Scientist: What surface of the target, cingulin from Bacilli, does this minibinder cover? Here are the starting sequences.

Target: MDKNEQERATYNRLIIEKENSVDDLKNDQRKIEDSLQQLQDDLQRGYRTLSMLNDEEFRENPENLRLQRKTEEQEHFFKRQLSEAVEELSESYTKQRKVLDDETEELYRKRGEIPWD

Binder: MSEEIKEILARIFVLALLLGSDRAKELLEHLDEDIAEEFIEEFVEEVGEELVEIFSDDDDDDDEEKIEELEDILKEAYKKIKK

Co-folded model of the target and the binder:
């Protein structure tokens, strides 16, 4: 194998490694996003149950209104925090994927500069 | 995994601890022990006043004392999940 073919083989290996990294990143993102969706579903279900229990136990009690408002405030806090984190996570994965894609494009460009002689 | 993603996951981990969710243990598997404990402190610094207002019966009590209590509760919950 001549020097130019050896250099191309090196870039081919680096490109494959970058493509595998992108696939790993996508798989990691899916797993994490699935767990987060389940957490968001658990949150909604839990607060729905709590609201129903509060209404059942404290029906017609003036303190029930205050308790329900606190419960709603807690739910809104958690929903907002989780939604913001999910958005930031998606944006961070997009940035990392773009970095890897840019690096892969550069590797293809450098490989294309190698003479065929 | 990038440091940015680890920080976001650590924040979600603290939220899962607050919710008492079994998902906290799953998220901990992706985090270093030092990172998780550090983010409990940072989370309380960032949103502690809002959180105390939401979870406490509002009165004249010093929010600083309740914020410290919240941090202690989160750290104890973390220790119980950690094996």
């Amino acid at each position: 194998m001549d020097k130019n073919e050896q250099e191309r083989a090196t870039y081919n290996r680096l490109i494959i490694e970058k493509e595998n990294s992108v696939d790993d990143l996508k798989n990691d993102q899916r797993k994490i996003e699935d767990s987060l969706q389940q957490l968001q579903d658990d949150l909604q279900r839990g607060y729905r149950t709590l609201s129903m229990l509060n209404d059942e136990e404290f029906r017609e009690n003036p303190e029930n209104l205050r308790l329900q408002r606190k419960t709603e405030e807690q739910e809104h806090f958690f929903k907002r925090q989780l939604s913001e984190a999910v958005e930031e996570l998606s944006e961070s994965y997009t940035k990392q994927r773009k970095v890897l894609d840019d690096e892969t494009e550069e590797l293809y460009r450098k490989r294309g500069e190698i003479p065929w002689d | 995994m990038s440091e940015e993603i680890k920080e976001i996951l650590a924040r979600i981990f603290v939220l899962a601890l607050l919710l008492g969710s079994d998902r906290a243990k799953e998220l901990l598997e992706h985090l270093d022990e030092d990172i998780a404990e550090e983010f409990i402190e940072e989370f309380v610094e960032e949103v502690g006043e809002e959180l105390v207002e939401i979870f406490s019966d509002d009165d004249d009590d010093d929010d600083e004392e309740k914020i410290e209590e919240l941090e202690d509760i989160l750290k104890e919950a973390y220790k119980k999940i950690k094996k």

Colleague: It covers a helical face where leucines and phenylalanines are bordered by polar and charged residues. The structures are modelled, so read every binding effect as a prediction.

Scientist: Does the binder mutation E26K strengthen its hold on the target?

Colleague: No, predicted binding gets weaker. E26, in the binder's second helix, only grazes target S35. The lysine's position is uncertain, so contacts can't explain the loss. The starting design remains the running best.

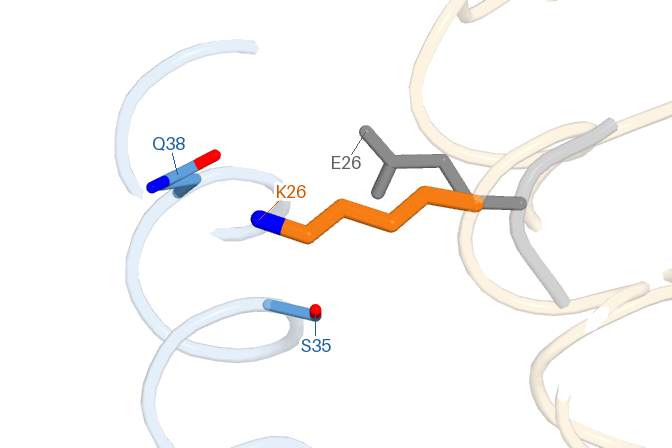
E26K near target S35 and Q38, with the old side chain gray, the new one orange and target residues blue. These views use one predicted model apiece and draw its polar contacts as dashes; the description keeps to bonds found in a majority of the models.

Scientist: What would you expect from R23E with V47N?

Colleague: Stronger binding, probably, making this the running best. In the second helix, E23 gives up arginine's salt bridge to target D42 and hydrogen-bonds to target S35 instead of Q38. Binder S21 now hydrogen-bonds to D42, perhaps compensating. In the third helix, N47 touches target F77 more lightly than valine did. Neither mutation can be credited alone.

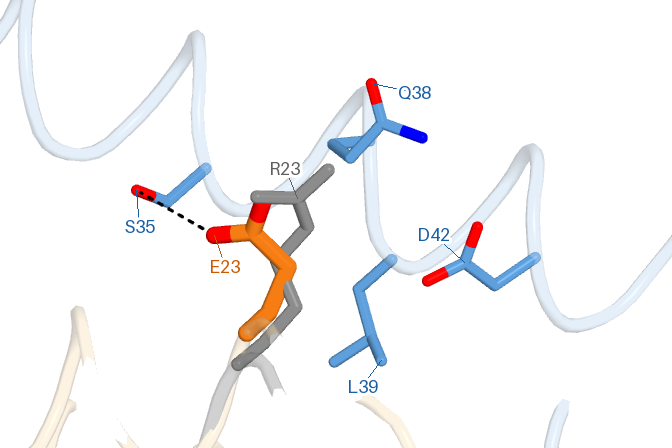
R23E beside target S35, Q38, L39 and D42.

Scientist: What's the binding outcome of adding H30Y and I54L?

Colleague: A predicted improvement, and both carry forward. Binder H30 had no steady contact, whereas tyrosine rests against target I32, plausibly covering more hydrophobic surface. L54 keeps isoleucine's contacts with target E73, Q74 and F77.

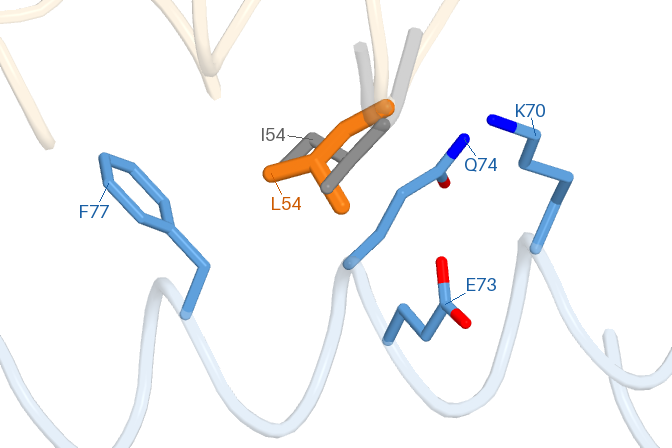
I54L beside target K70, E73, Q74 and F77.

Scientist: Does A36V strengthen the hold?

Colleague: Yes, in the prediction, so it joins the running best. Neither side chain at this third-helix position steadily touches the target, leaving the gain unexplained by contacts.

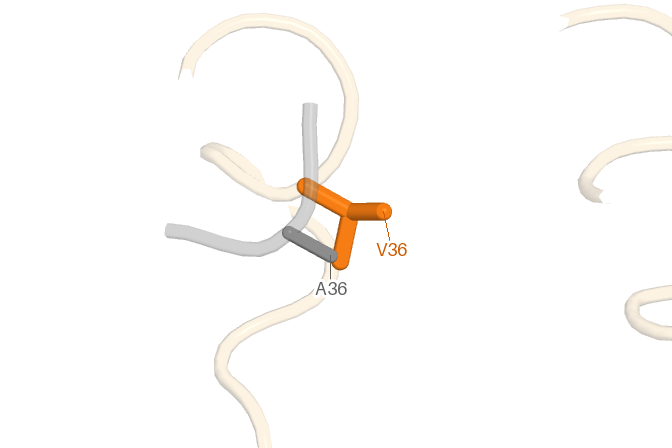
A36V, with no target residue close enough to draw.

Scientist: What would you expect from L15F, F43Q and F55V?

Colleague: Expect much weaker binding. Binder L15, in the first helix, nestles against target F78, Q81 and L82, and phenylalanine loses L82. V55 loses target F78 and only brushes Q74, while Q43 gives up a faint touch on target F77. Poorer hydrophobic packing may be responsible, and the running best stands.

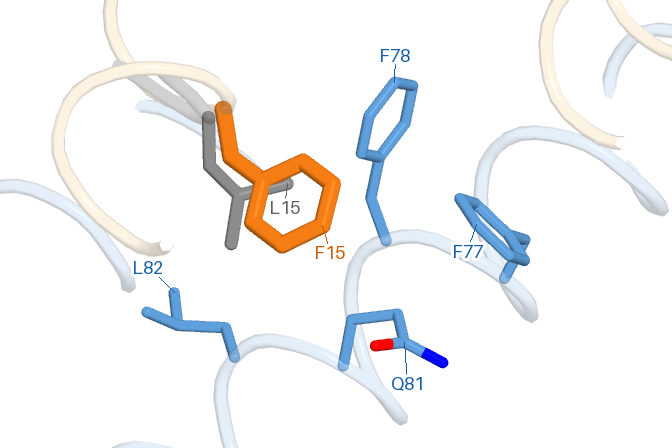
L15F among target F77, F78, Q81 and L82.

Scientist: What's the outcome of E4A with D57W?

Colleague: A predicted reduction, so neither is kept. Alanine removes binder E4's salt bridge to target K95 and most of its contact with S92. In a binder loop, W57 loses the backbone hydrogen bond to target R66 and merely skims R66 and K70. Acidic residues may suit these basic edges better.

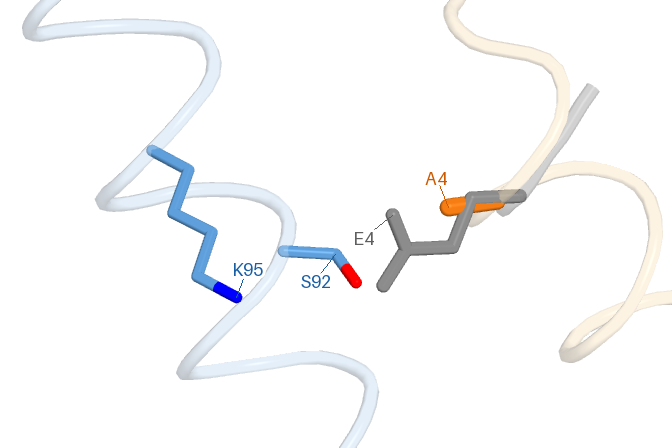
E4A near target S92 and K95.

Scientist: Do I8L, L15V and L54K strengthen the hold?

Colleague: No, modelled binding gets far weaker, and they are dropped. Binder L8 loses target A85, and the shorter V15 no longer reaches target Q81. K54 keeps target F77 but loses E73 and Q74, including the backbone hydrogen bond. Packing thins at each site, so the blame can't be assigned.

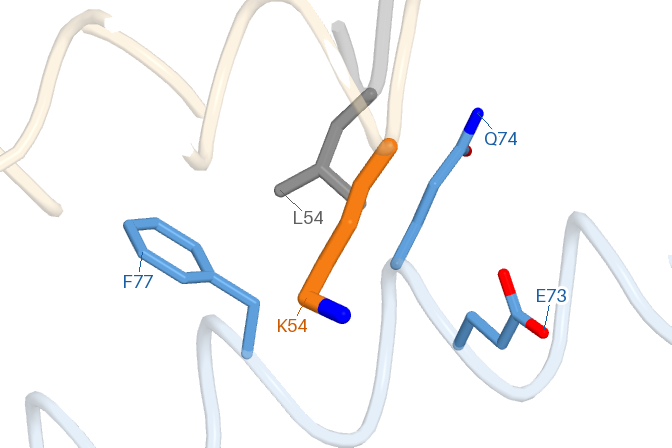
L54K beside target E73, Q74 and F77.

Scientist: What would you expect from L9W and Y30W?

Colleague: Weaker binding, likely, leaving the running best unchanged. Binder W9 keeps target I32, adds D28 and hydrogen-bonds to Y93. However, W30 shifts from I32 to target K31, and binder I8 loses target A85. The bulky rings may crowd this end despite the new contacts.

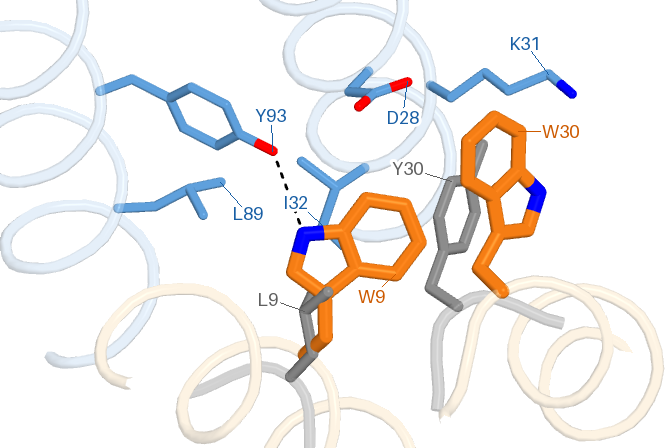
L9W and Y30W near target D28, K31, I32, L89 and Y93.

Scientist: What's the outcome of I12A, L19E and L51A?

Colleague: A reduction in predicted binding, so they are set aside. Binder A12 loses target A85 and scarcely reaches L36, while A51 lets go of target F77. E19 loses target L39 and puts a charge against L43 and F78, which is probably costly on such an oily patch.

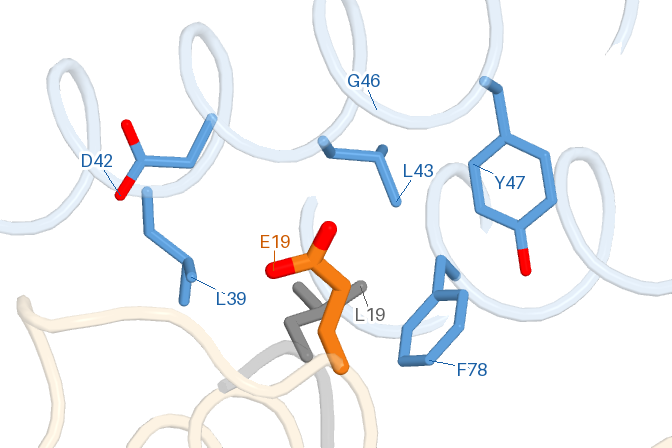
L19E near target L39, D42, L43 and F78.

Scientist: Do S2Q and E23T strengthen the hold?

Colleague: No, predicted binding stays roughly where it was, as does the running best. Binder Q2 touches target Q96 without serine's hydrogen bond. T23 trades target Q38 for L39 and loses its hydrogen bond to S35, which binder E26 takes over. These polar contacts seem replaceable.

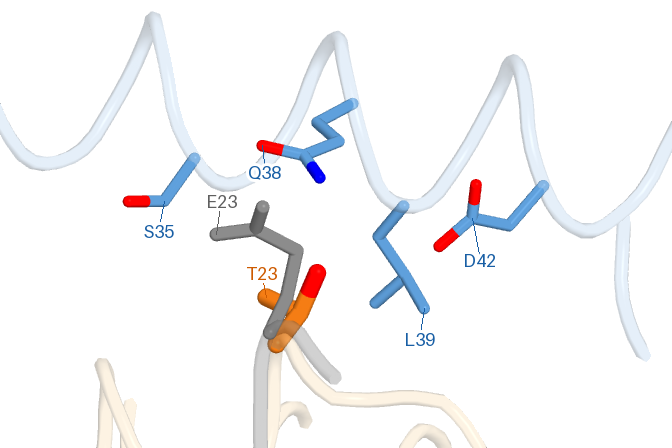
E23T beside target S35, Q38, L39 and D42.

Scientist: What would you expect from L9M with L15A?

Colleague: Expect far weaker binding, so neither stays. Binder M9 keeps target I32 and adds L89, but A15 retains only target F78, losing Q81 and L82. A gap left by the small alanine is a plausible cause.

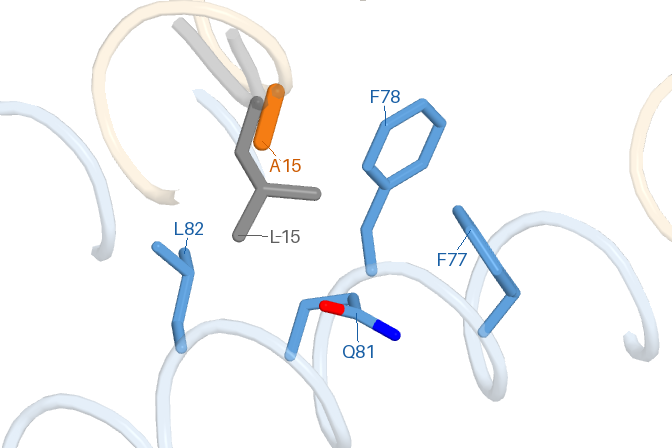
L15A among target F77, F78, Q81 and L82.

Scientist: What's the outcome of E26W with F55Y?

Colleague: A large predicted reduction, and the running best holds. Binder W26 gains packing against target I32 and S35, but Y55 keeps only target Q74. Like valine earlier, it loses F78, which suggests that phenylalanine's fit matters, though neither substitution appears alone.

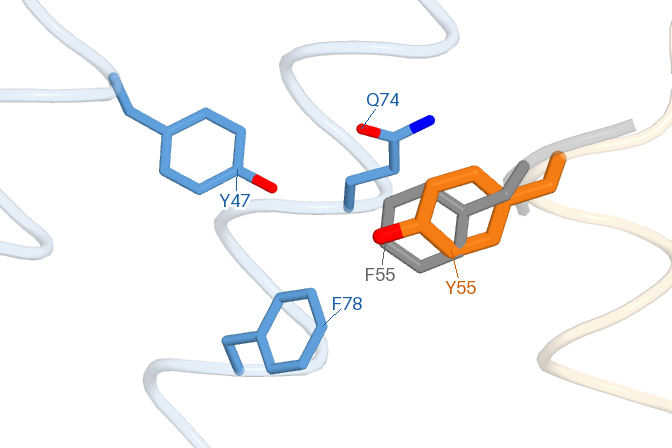
F55Y near target Y47, Q74 and F78.

Scientist: Do L27F, E41D and K83A strengthen the hold?

Colleague: Yes, they strengthen predicted binding and give a new running best. In the binder's second helix, L27 hardly reached target S35, whereas phenylalanine lies against S35 and L36. Binder positions 41 and 83 make no steady contact before or after, so the larger ring is a possible explanation.

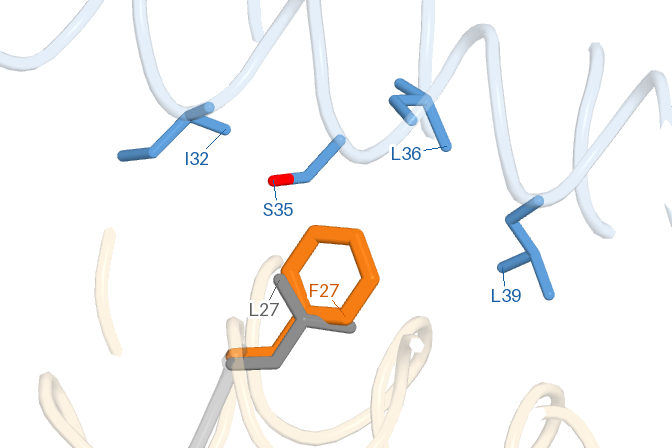
L27F beside target I32, S35, L36 and L39.

Scientist: What would you expect from M1Y, L15I and E50K?

Colleague: Much weaker binding, likely, so none carries forward. Binder position 1 touches the target only lightly either way. K50 loses glutamate's salt bridge to target R80 and brings a like charge near it. I15 keeps leucine's partners, target F78, Q81 and L82, so any cost of its different branching doesn't show in the contacts.

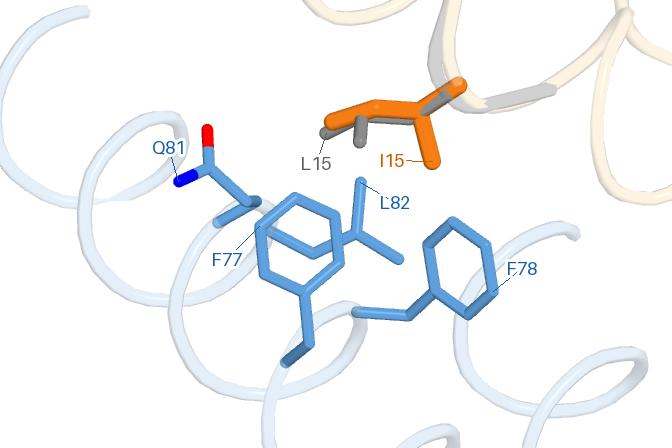
L15I among target F77, F78, Q81 and L82.

Scientist: What's the outcome of R11K?

Colleague: No meaningful shift is predicted, and arginine stays. Binder K11 preserves the hydrogen bond to target Q81, packs against it and adds a salt bridge to E84. Meanwhile, binder E23 sits close to the like-charged target D42, perhaps offsetting that gain.

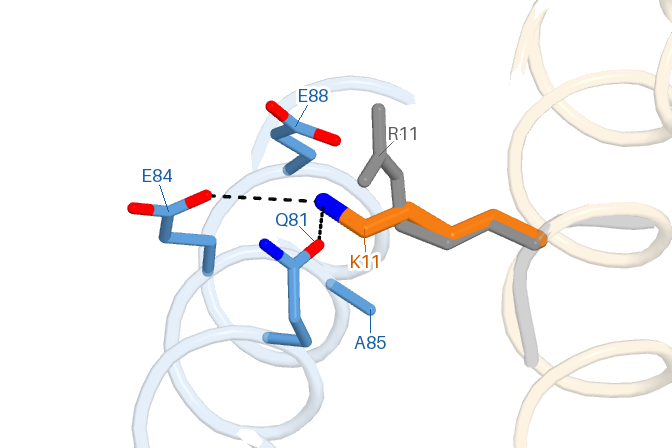
R11K near target Q81, E84, A85 and E88.

Scientist: Does F27L, restoring the leucine, strengthen the hold?

Colleague: No, computed binding gets weaker, so F27 remains. Leucine loses target L36 and just brushes S35, although binder E23 regains its hydrogen bond there. This variant isolates position 27, supporting the idea that the ring's reach helps.

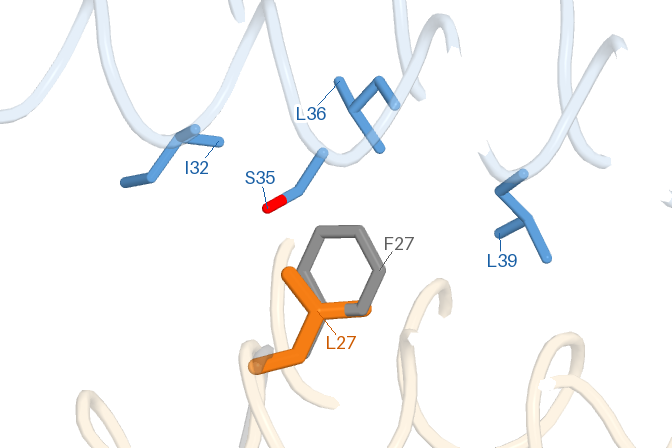
F27L beside target I32, S35, L36 and L39.

Scientist: What would you expect from I12L, V14I and E45A?

Colleague: Expect stronger binding, and a new running best. Binder L12 meets target L36 and A85, as isoleucine did, while positions 14 and 45 still lack steady contact. Binder I5 regains target S92, L19 regains target L39, and E23 trades L39 for a hydrogen bond to S35. The fit may have settled, but no single mutation earns the credit.

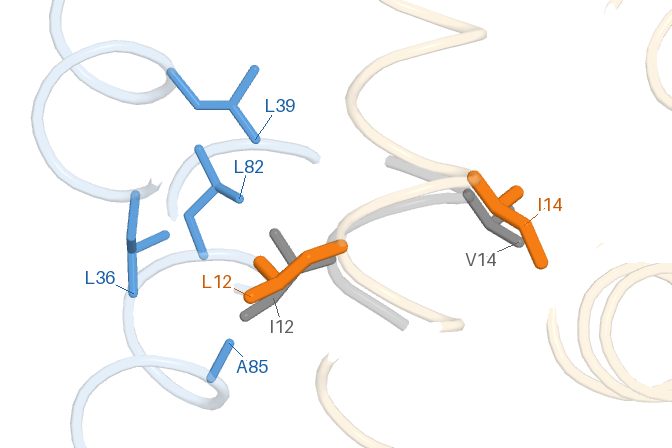
I12L and V14I, with target L36, L39, L82 and A85.

Scientist: Which design is best overall?

Colleague: That variant, predicted to bind far better than the start, with a confidently modelled interface. It carries I12L, V14I, R23E, L27F, H30Y, A36V, E41D, E45A, V47N, I54L and K83A.

Final binder: MSEEIKEILARLFILALLLGSDEAKEFLEYLDEDIVEEFIDEFVAENGEELVELFSDDDDDDDEEKIEELEDILKEAYKKIKA

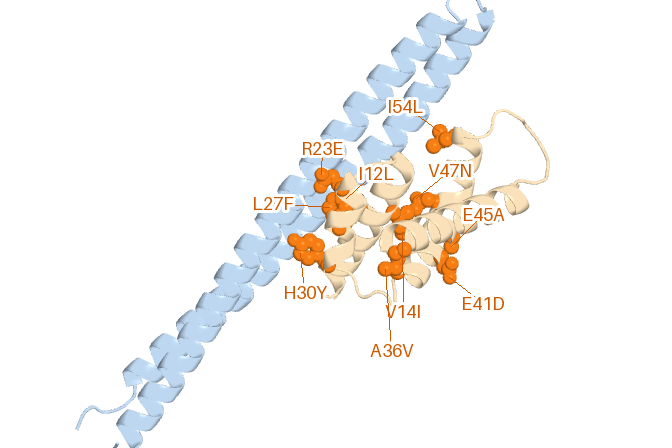
The final complex, with the target pale blue, the binder pale orange and side chains that differ from the start as orange spheres.

Scientist: So what does this target want from a binder?

Colleague: The predictions favor a closely fitted hydrophobic center. Binder I8, L12, L15 and L19 cover target L89, A85, L36, L82, F78, L39 and L43, while binder L51, L54 and F55 surround target F77 and F78. Aromatic F27 and Y30 extend the coverage along the target's helix from D28 to L39. At the rim, they favor acidic binder residues at 4, 50 and 57, facing target K95, R80 and K70, and either arginine or lysine at 11.

They argue against shrinking or charging the central side chains, or placing tryptophans at 9 and 30 together. Keep L15 and F55 especially: every variant replacing either is predicted to bind far worse, though each carries other mutations too.